# A minibinder against bacterial ribonuclease III

The starting design was a 76-residue minibinder that laid its third helix and an extended loop against bacterial ribonuclease III, an enzyme that cuts double-stranded RNA. All structures and outcomes here were computed predictions, and none came from an experiment.

Target sequence: MNEHSSFSLAYLGDSFFELWCRQKILQSLKNSRQVHLNVVQLVRCQTQAHLARMIHPLLNNEEEIIYRQGRNSKTISPPKHAAIKDYREATGFECLVGYWYLGKQIKRFEELMKRPEIVAYLKSALPFKILVPDSA

Starting design: MKLSPKFDLSDADYQRILDLFEENEEGFDSEKVARDPDMFRDAVEGLLEFDGRPAISEYKTAAELMAAVEEIFASQ

This is the structural model for those sequences.
């Protein structure tokens, strides 16, 4: 089914996840510096690794394979200050996002991100208090 | 606080940066950021990046970093 490498999936997933984060923060904040600061926190590998751990039990068989292949990829050295486990799990998460994006399954990604426990976690990861109710 | 391999940030400087964010950025959660050193680092990196200044790693001393952060908020 999937013909894309883990690198290609993570490459696209990194960009799409950041675009999605930017869109969500811009719905709540207008100050451009505050938007930037919040997006930086959401896209760091620790946040992505935590999201990966939260959604892992919810993955179907095909998604599990994509995630596992990305997590086990060894093509890129981790950033100096990131734990290797977090970096690997973040790569798996980005592969999932890339897989959903290329497969036109963005609704699947968004349904997972709308889960109350995930929304609560993402709000806890922000350095600014969110003033707009989260109805999306 | 170790923000760079080249220098440590004193507790006073750490608190000063948190105070500057809280004084100048509506809704900043200084207690949350204070409890998470990685969140703190990323907030400072984001501030510098947004203002077009060098990354933390390019500063040689805590004093140089503090001057840059102070200057950003003073220019408001």
């Amino acid at each position: 089914m999937n013909e894309h490498s883990s690198f290609s999936l993570a490459y696209l997933g990194d960009s799409f996840f950041e675009l999605w984060c930017r869109q969500k923060i811009l719905q709540s904040l207008k100050n451009s510096r505050q938007v930037h600061l919040n997006v930086v926190q959401l896209v760091r590998c620790q946040t992505q690794a935590h999201l990966a751990r939260m959604i892992h039990p919810l993955l179907n068989n095909e998604e599990e394979i994509i995630y596992r292949q990305g997590r086990n990829s060894k093509t890129i050295s981790p950033p100096k200050h990131a734990a290797i486990k977090d970096y690997r799990e973040a790569t798996g998460f980005e592969c999932l996002v890339g897989y959903w994006y290329l497969g036109k399954q963005i609704k699947r990604f968004e349904e997972l991100m709308k889960r109350p426990e995930i929304v609560a976690y993402l709000k806890s990861a922000l350095p600014f208090k969110i003033l707009v109710p989260d109805s999306a | 606080m170790k923000l760079s391999p080249k220098f440590d940030l004193s507790d006073a400087d750490y608190q000063r940066i948190l105070d500057l964010f809280e004084e100048n950025e509506e809704g900043f959660d200084s207690e949350k950021v204070a409890r998470d050193p990685d969140m703190f680092r990323d907030a400072v990196e984001g501030l510098l990046e947004f203002d077009g200044r060098p990354a933390i790693s390019e500063y040689k001393t805590a004093a140089e970093l503090m001057a840059a952060v102070e200057e950003i908020f003073a220019s408001q």

Helix 3 ran along the target's helix from S32 to Q41. The binder's loop at positions 25 to 29 reached target R33 and Q34 and paired, backbone to backbone, with target P127 and K129.

## The loop and helix 3

The first mutant carried E26I, D29Y and E49L. Binder E26 and D29 had made backbone hydrogen bonds with target Q34 and P127, and E49 had bonded to target H36. Introducing them gave a large decline in predicted binding. No reliable pose emerged to tell us why.

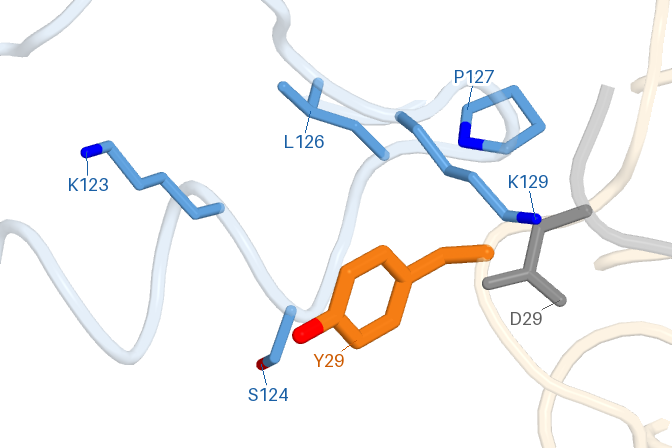
D29Y is overlaid on the earlier pose near target P127 and K129, with the old side chain gray, the new one orange and target residues blue. Dashes in these pictures mark polar contacts in a single prediction; the text follows the consensus of the predictions, so the two can differ.

Next came F50L and D51E. Binder F50 had rested against target S32, R33 and H36, while D51 had no regular partner. The result was a looser predicted binder than the start. Its placement was uncertain, so the cause stayed open.

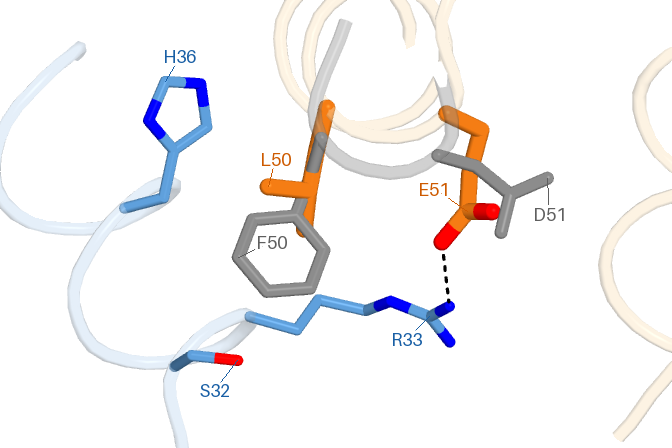
F50L and D51E appear with target S32, R33 and H36.

F50L was then paired with A43L, at an alanine that had grazed target L37 and Q41. This mutant's predicted binding roughly paralleled the start, which was retained. Binder L43 reached target L37, P127 and F128, while L50 lost target S32, so a gain may have offset a loss.

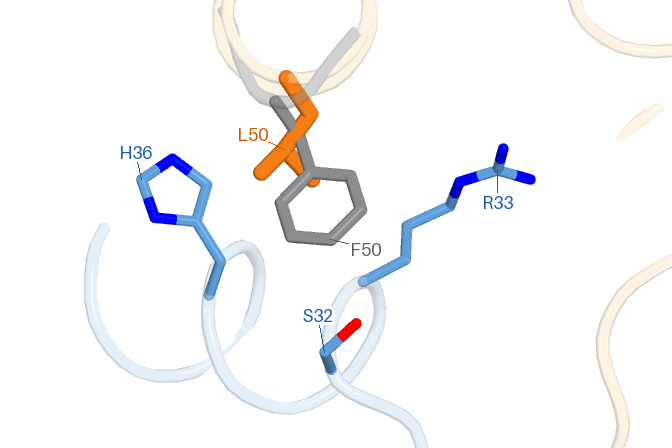
F50L is shown beside target S32, R33 and H36.

E26V, G27M and D38H followed. Binder E26 and G27 had made backbone bonds with target Q34 and K129, and D38 had skimmed target R44. What came back was a steep fall in predicted binding. There was no dependable pose; perhaps the loop needed glycine's flexibility.

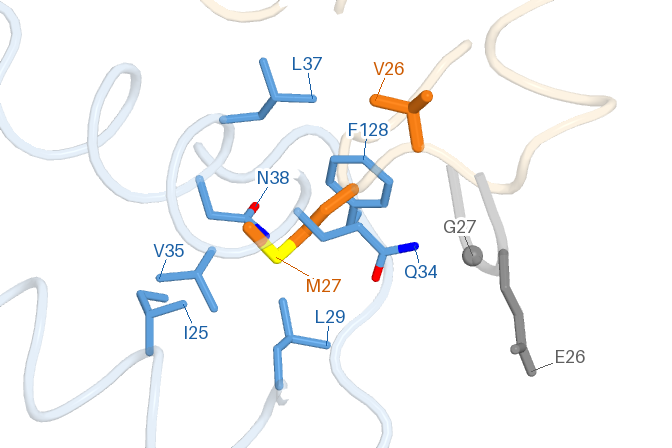
G27M and E26V are overlaid on the earlier pose near target Q34, L37 and F128.

D42T and F50E changed an aspartate at the edge of target V40, Q41 and R44, and the ring against target R33 and H36. The resulting binder was predicted to be looser than the start. It found no convincing pose, possibly because a charged glutamate could not replace a broad nonpolar ring.

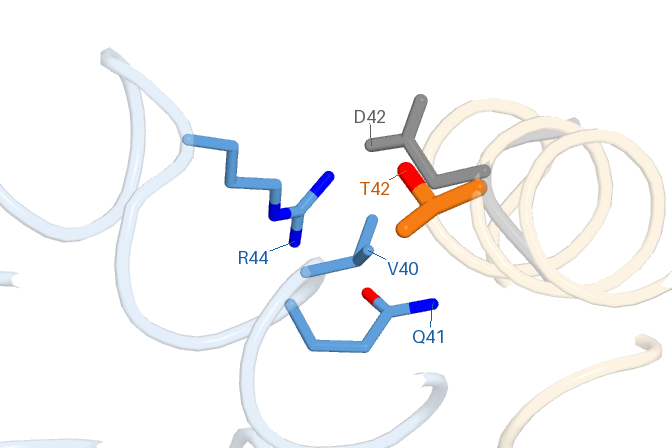
D42T is overlaid on the earlier pose beside target V40, Q41 and R44.

G27Y and G46Q replaced two glycines, one bonded to target K129 and one brushing target H36 and L37. The mutant fell far short of the start in predicted binding. Its pose was unresolved, and either side chain might have crowded a close backbone approach.

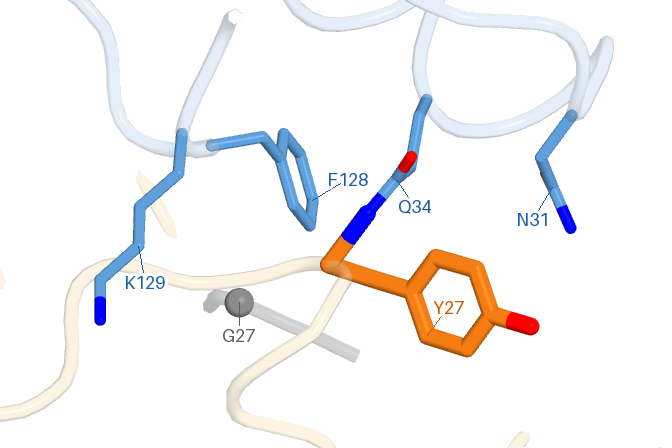
G27Y appears with target Q34, F128 and K129.

## The periphery and the middle of helix 3

R53G and A63E altered residues without lasting target contacts. They brought essentially no shift in predicted binding and were not kept. Neither new residue engaged the target, which probably explains the indifference.

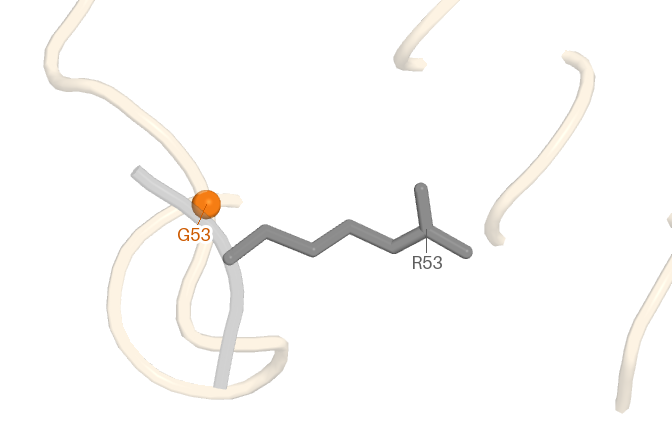
R53G is shown with no target residue close enough to draw.

Then came D42T, A43L and E49K. Binder D42 and A43 had only skirted the target's helix, while E49 had bonded to target H36. The result was a far tighter predicted binder, and all three substitutions were carried forward in the best design so far. T42 now nestled against target V40, Q41 and R44, L43 met target L37 and P127, and K49 had no stable partner. Threonine's methyl group and leucine's longer hydrocarbon chain plausibly filled gaps between the proteins.

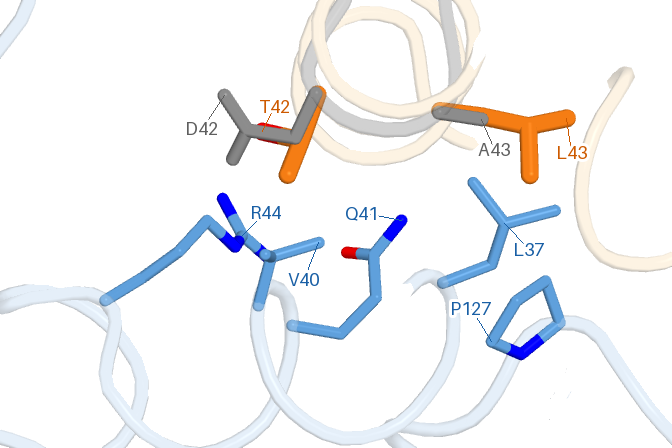
D42T and A43L are shown among target L37, V40, Q41, R44 and P127.

L43Y and F50H changed that leucine, which lay on target L37 and P127, and the ring on target S32, R33 and H36. Predicted binding greatly underperformed the best design so far. No clear pose formed; tyrosine may have been too bulky, or histidine too polar.

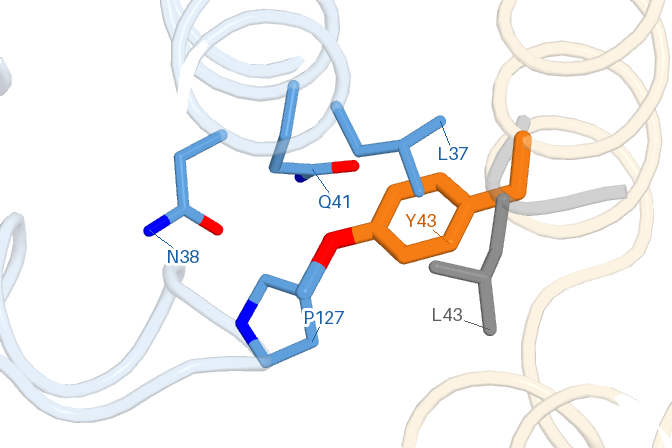
L43Y appears beside target L37, Q41 and P127.

T42D and L43A restored the original residues facing target L37 to R44, alongside the peripheral A63E. With these came a large drop in predicted binding. D42 hydrogen-bonded to target Q41, but the close packing of both positions faded. Since K49 remained and A63E had earlier seemed harmless, the T42 and L43 pair probably drove the previous gain.

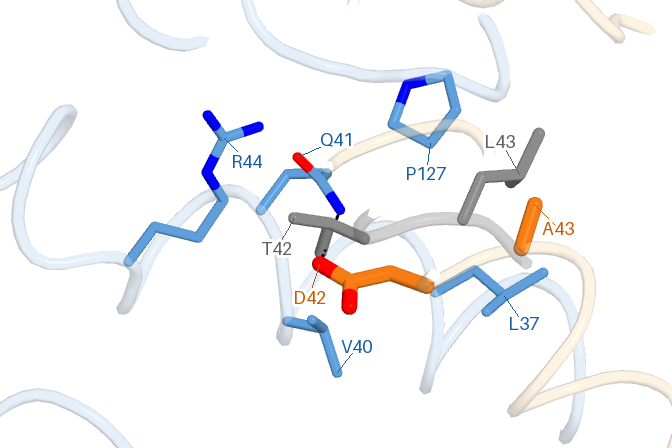
T42D and L43A are shown with target L37, V40, Q41, R44 and P127.

## The C-terminus and target R33

S4R and Q76D changed a serine with no regular partner and the terminal glutamine, which had just reached target R33. The resulting binder was predicted to be tighter and became the best design so far, keeping both substitutions. D76 formed a salt bridge with target R33 while R4 stayed unengaged, making the charge pair the likelier cause.

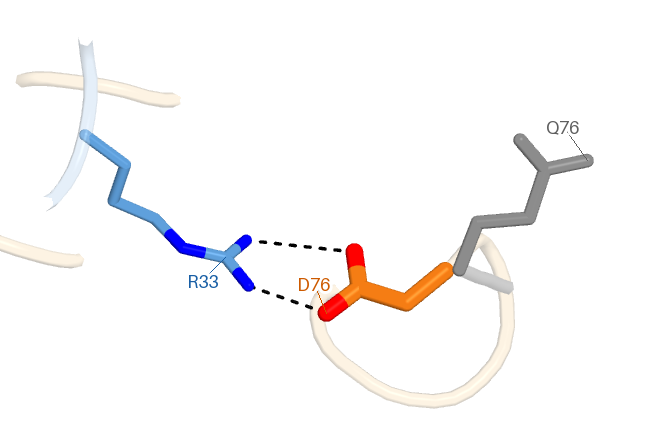
Q76D appears next to target R33.

Q15E, E26D and D76Q altered a noncontacting residue, the backbone partner of target Q34, and that salt bridge. This mutant's computed binding underperformed the best design so far. D26 kept its bond and E15 remained free, but Q76 could not form the bridge, again suggesting that the terminal side chain's charge mattered.

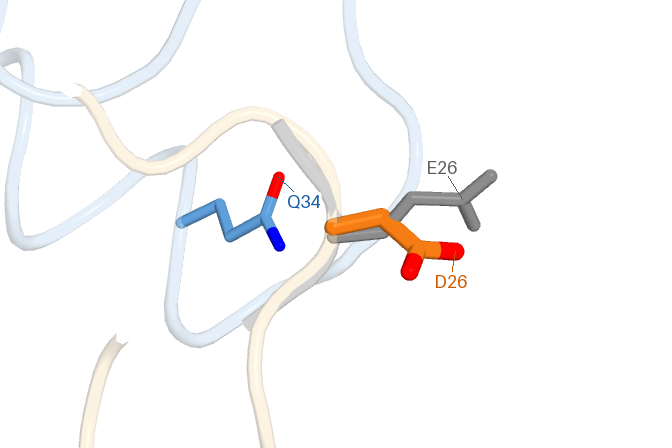
E26D is shown with target Q34.

## Around the target's loop and helix

D29V and M39D came next. Binder D29 had paired with the backbone of target P127, and M39 had lain across target A125, L126 and P127. Introducing them produced a sharp decline in predicted binding. D39 gained a salt bridge to target R44 but lost methionine's packing, and binder positions 27 and 29 lost their backbone pairing. One new charge pair apparently could not repay those losses.

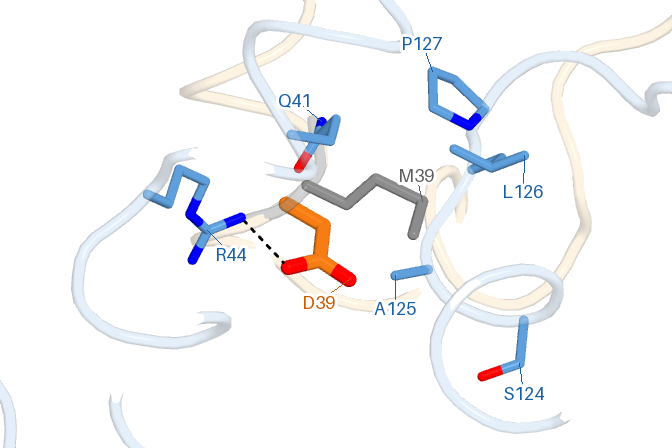
M39D appears among target Q41, R44, A125, L126 and P127.

E25S, F28Y and L47A changed a glutamate bonded to target R33 and Q34, a ring on target F128, and a leucine against target R33. The result was a far looser predicted binder than the best design so far. Y28 still met target F128, but S25 lost both polar links and A47 touched target L37 instead. The shorter side chains probably left the target's arginine poorly held.

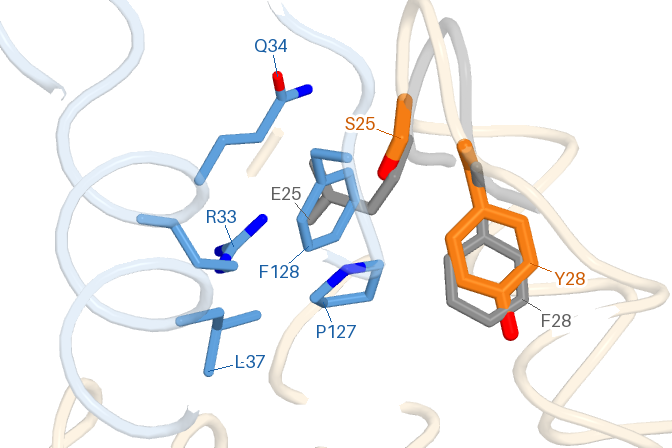
E25S and F28Y are shown near target R33, Q34 and F128.

F21P, V33K and L47F replaced residues that had, respectively, grazed target L37, leaned on target P127 and pressed against target R33. Modelled binding trailed the best design so far by a wide margin. Without a trustworthy pose, proline disrupting helix 1, a buried lysine and an oversized ring all remained possible causes.

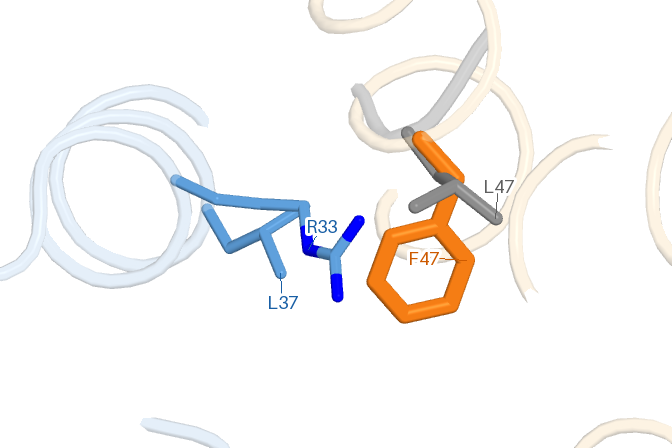
L47F is overlaid on the earlier pose beside target R33 and L37.

E25Y, M39K and T42S altered the glutamate bridging to target R33, the methionine on target A125 to P127, and the threonine on target V40, Q41 and R44. Together they brought a large loss of predicted binding. Y25 offered target R33 a hydrogen bond but no charge, K39 traded packing for bonds to the target's backbone, and S42 made only glancing contact. The new hydrogen bonds seemed a poor exchange for nonpolar contact and a salt bridge.

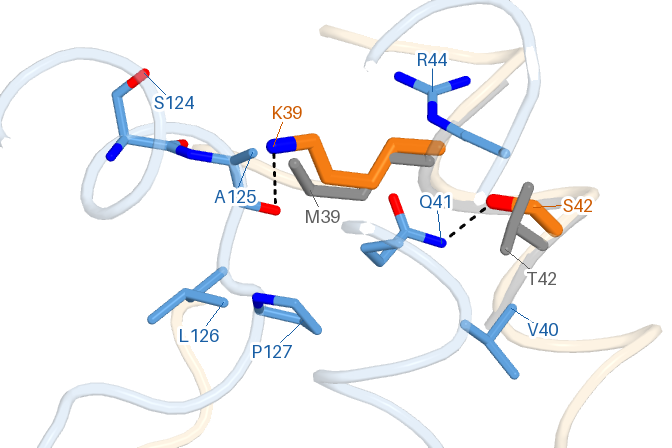
M39K and T42S appear with target V40, Q41, R44, S124 and A125.

E25T and D76W replaced both acids that bridged to target R33. This binder was predicted to be much looser than the best design so far. W76 lay against the arginine and T25 against target Q34 and F128, but both salt bridges vanished, as did binder L47's contact. Bulk apparently could not stand in for negative charge.

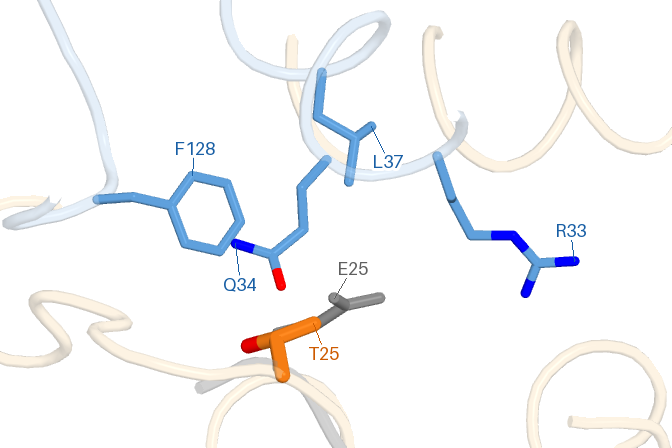
E25T is shown with target R33, Q34 and F128.

Q15E, K32A and F50M changed a noncontacting glutamine, a lysine bonded to the backbone of target L126, and the ring on target S32, R33 and H36. The mutant's predicted binding fell far below the best design so far. M50 kept the same neighbours, but A32 lost its hydrogen bond, and binder G46 lost its backbone bond to target H36. Losing the lysine's reach or the ring's rigid shape could have been responsible.

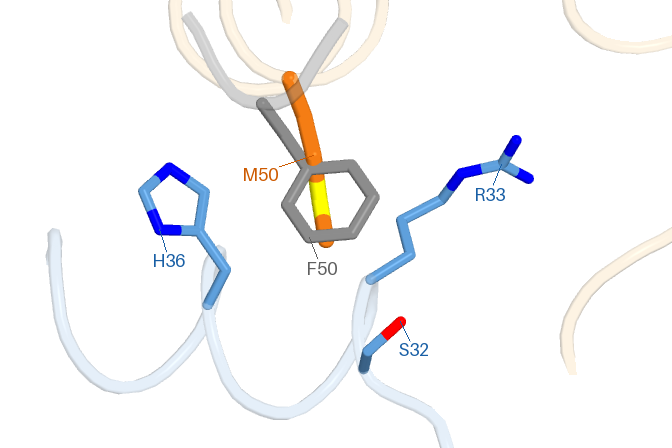
F50M appears against target S32, R33 and H36.

L43W and D76E enlarged the leucine on target L37 and P127 and lengthened the acid paired with target R33. What followed was a steep decline in predicted binding. No pose could be assigned with confidence, but since glutamate kept the charge, crowding by tryptophan was the more natural suspect.

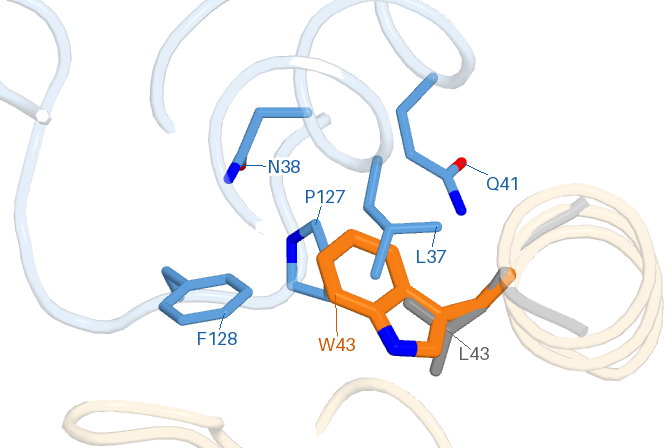
L43W is shown among target L37, Q41, P127 and F128.

## The whole interface

The best design overall carried S4R, D42T, A43L, E49K and Q76D. It had a confidently modelled interface and was predicted to bind far better than the start.

Final design: MKLRPKFDLSDADYQRILDLFEENEEGFDSEKVARDPDMFRTLVEGLLKFDGRPAISEYKTAAELMAAVEEIFASD

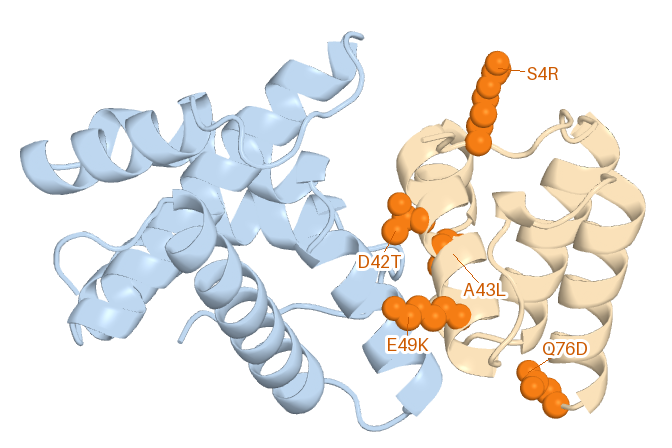
The final complex shows the target in pale blue and the binder in pale orange, with side chains that differ from the start as orange spheres.

So what did this target want? The predictions favored a closely fitting, largely nonpolar face on helix 3: methionine at 39 against target A125 to P127, threonine at 42 against target V40, Q41 and R44, and leucine at 43 between target L37 and P127. Around target R33, they favored acids at binder positions 25 and 76, with leucine at 47 and phenylalanine at 50 alongside. They also favored holding the target's loop through the backbones of binder G27 and D29 and the side chain of binder K32.

The predictions disfavored mutants with large aromatics at 43, charges at 39, polar residues at 50, bulky replacements for the glycines at 27 and 46, or either acid removed from beside target R33. Because those substitutions always came with others, each of these preferences remained an inference.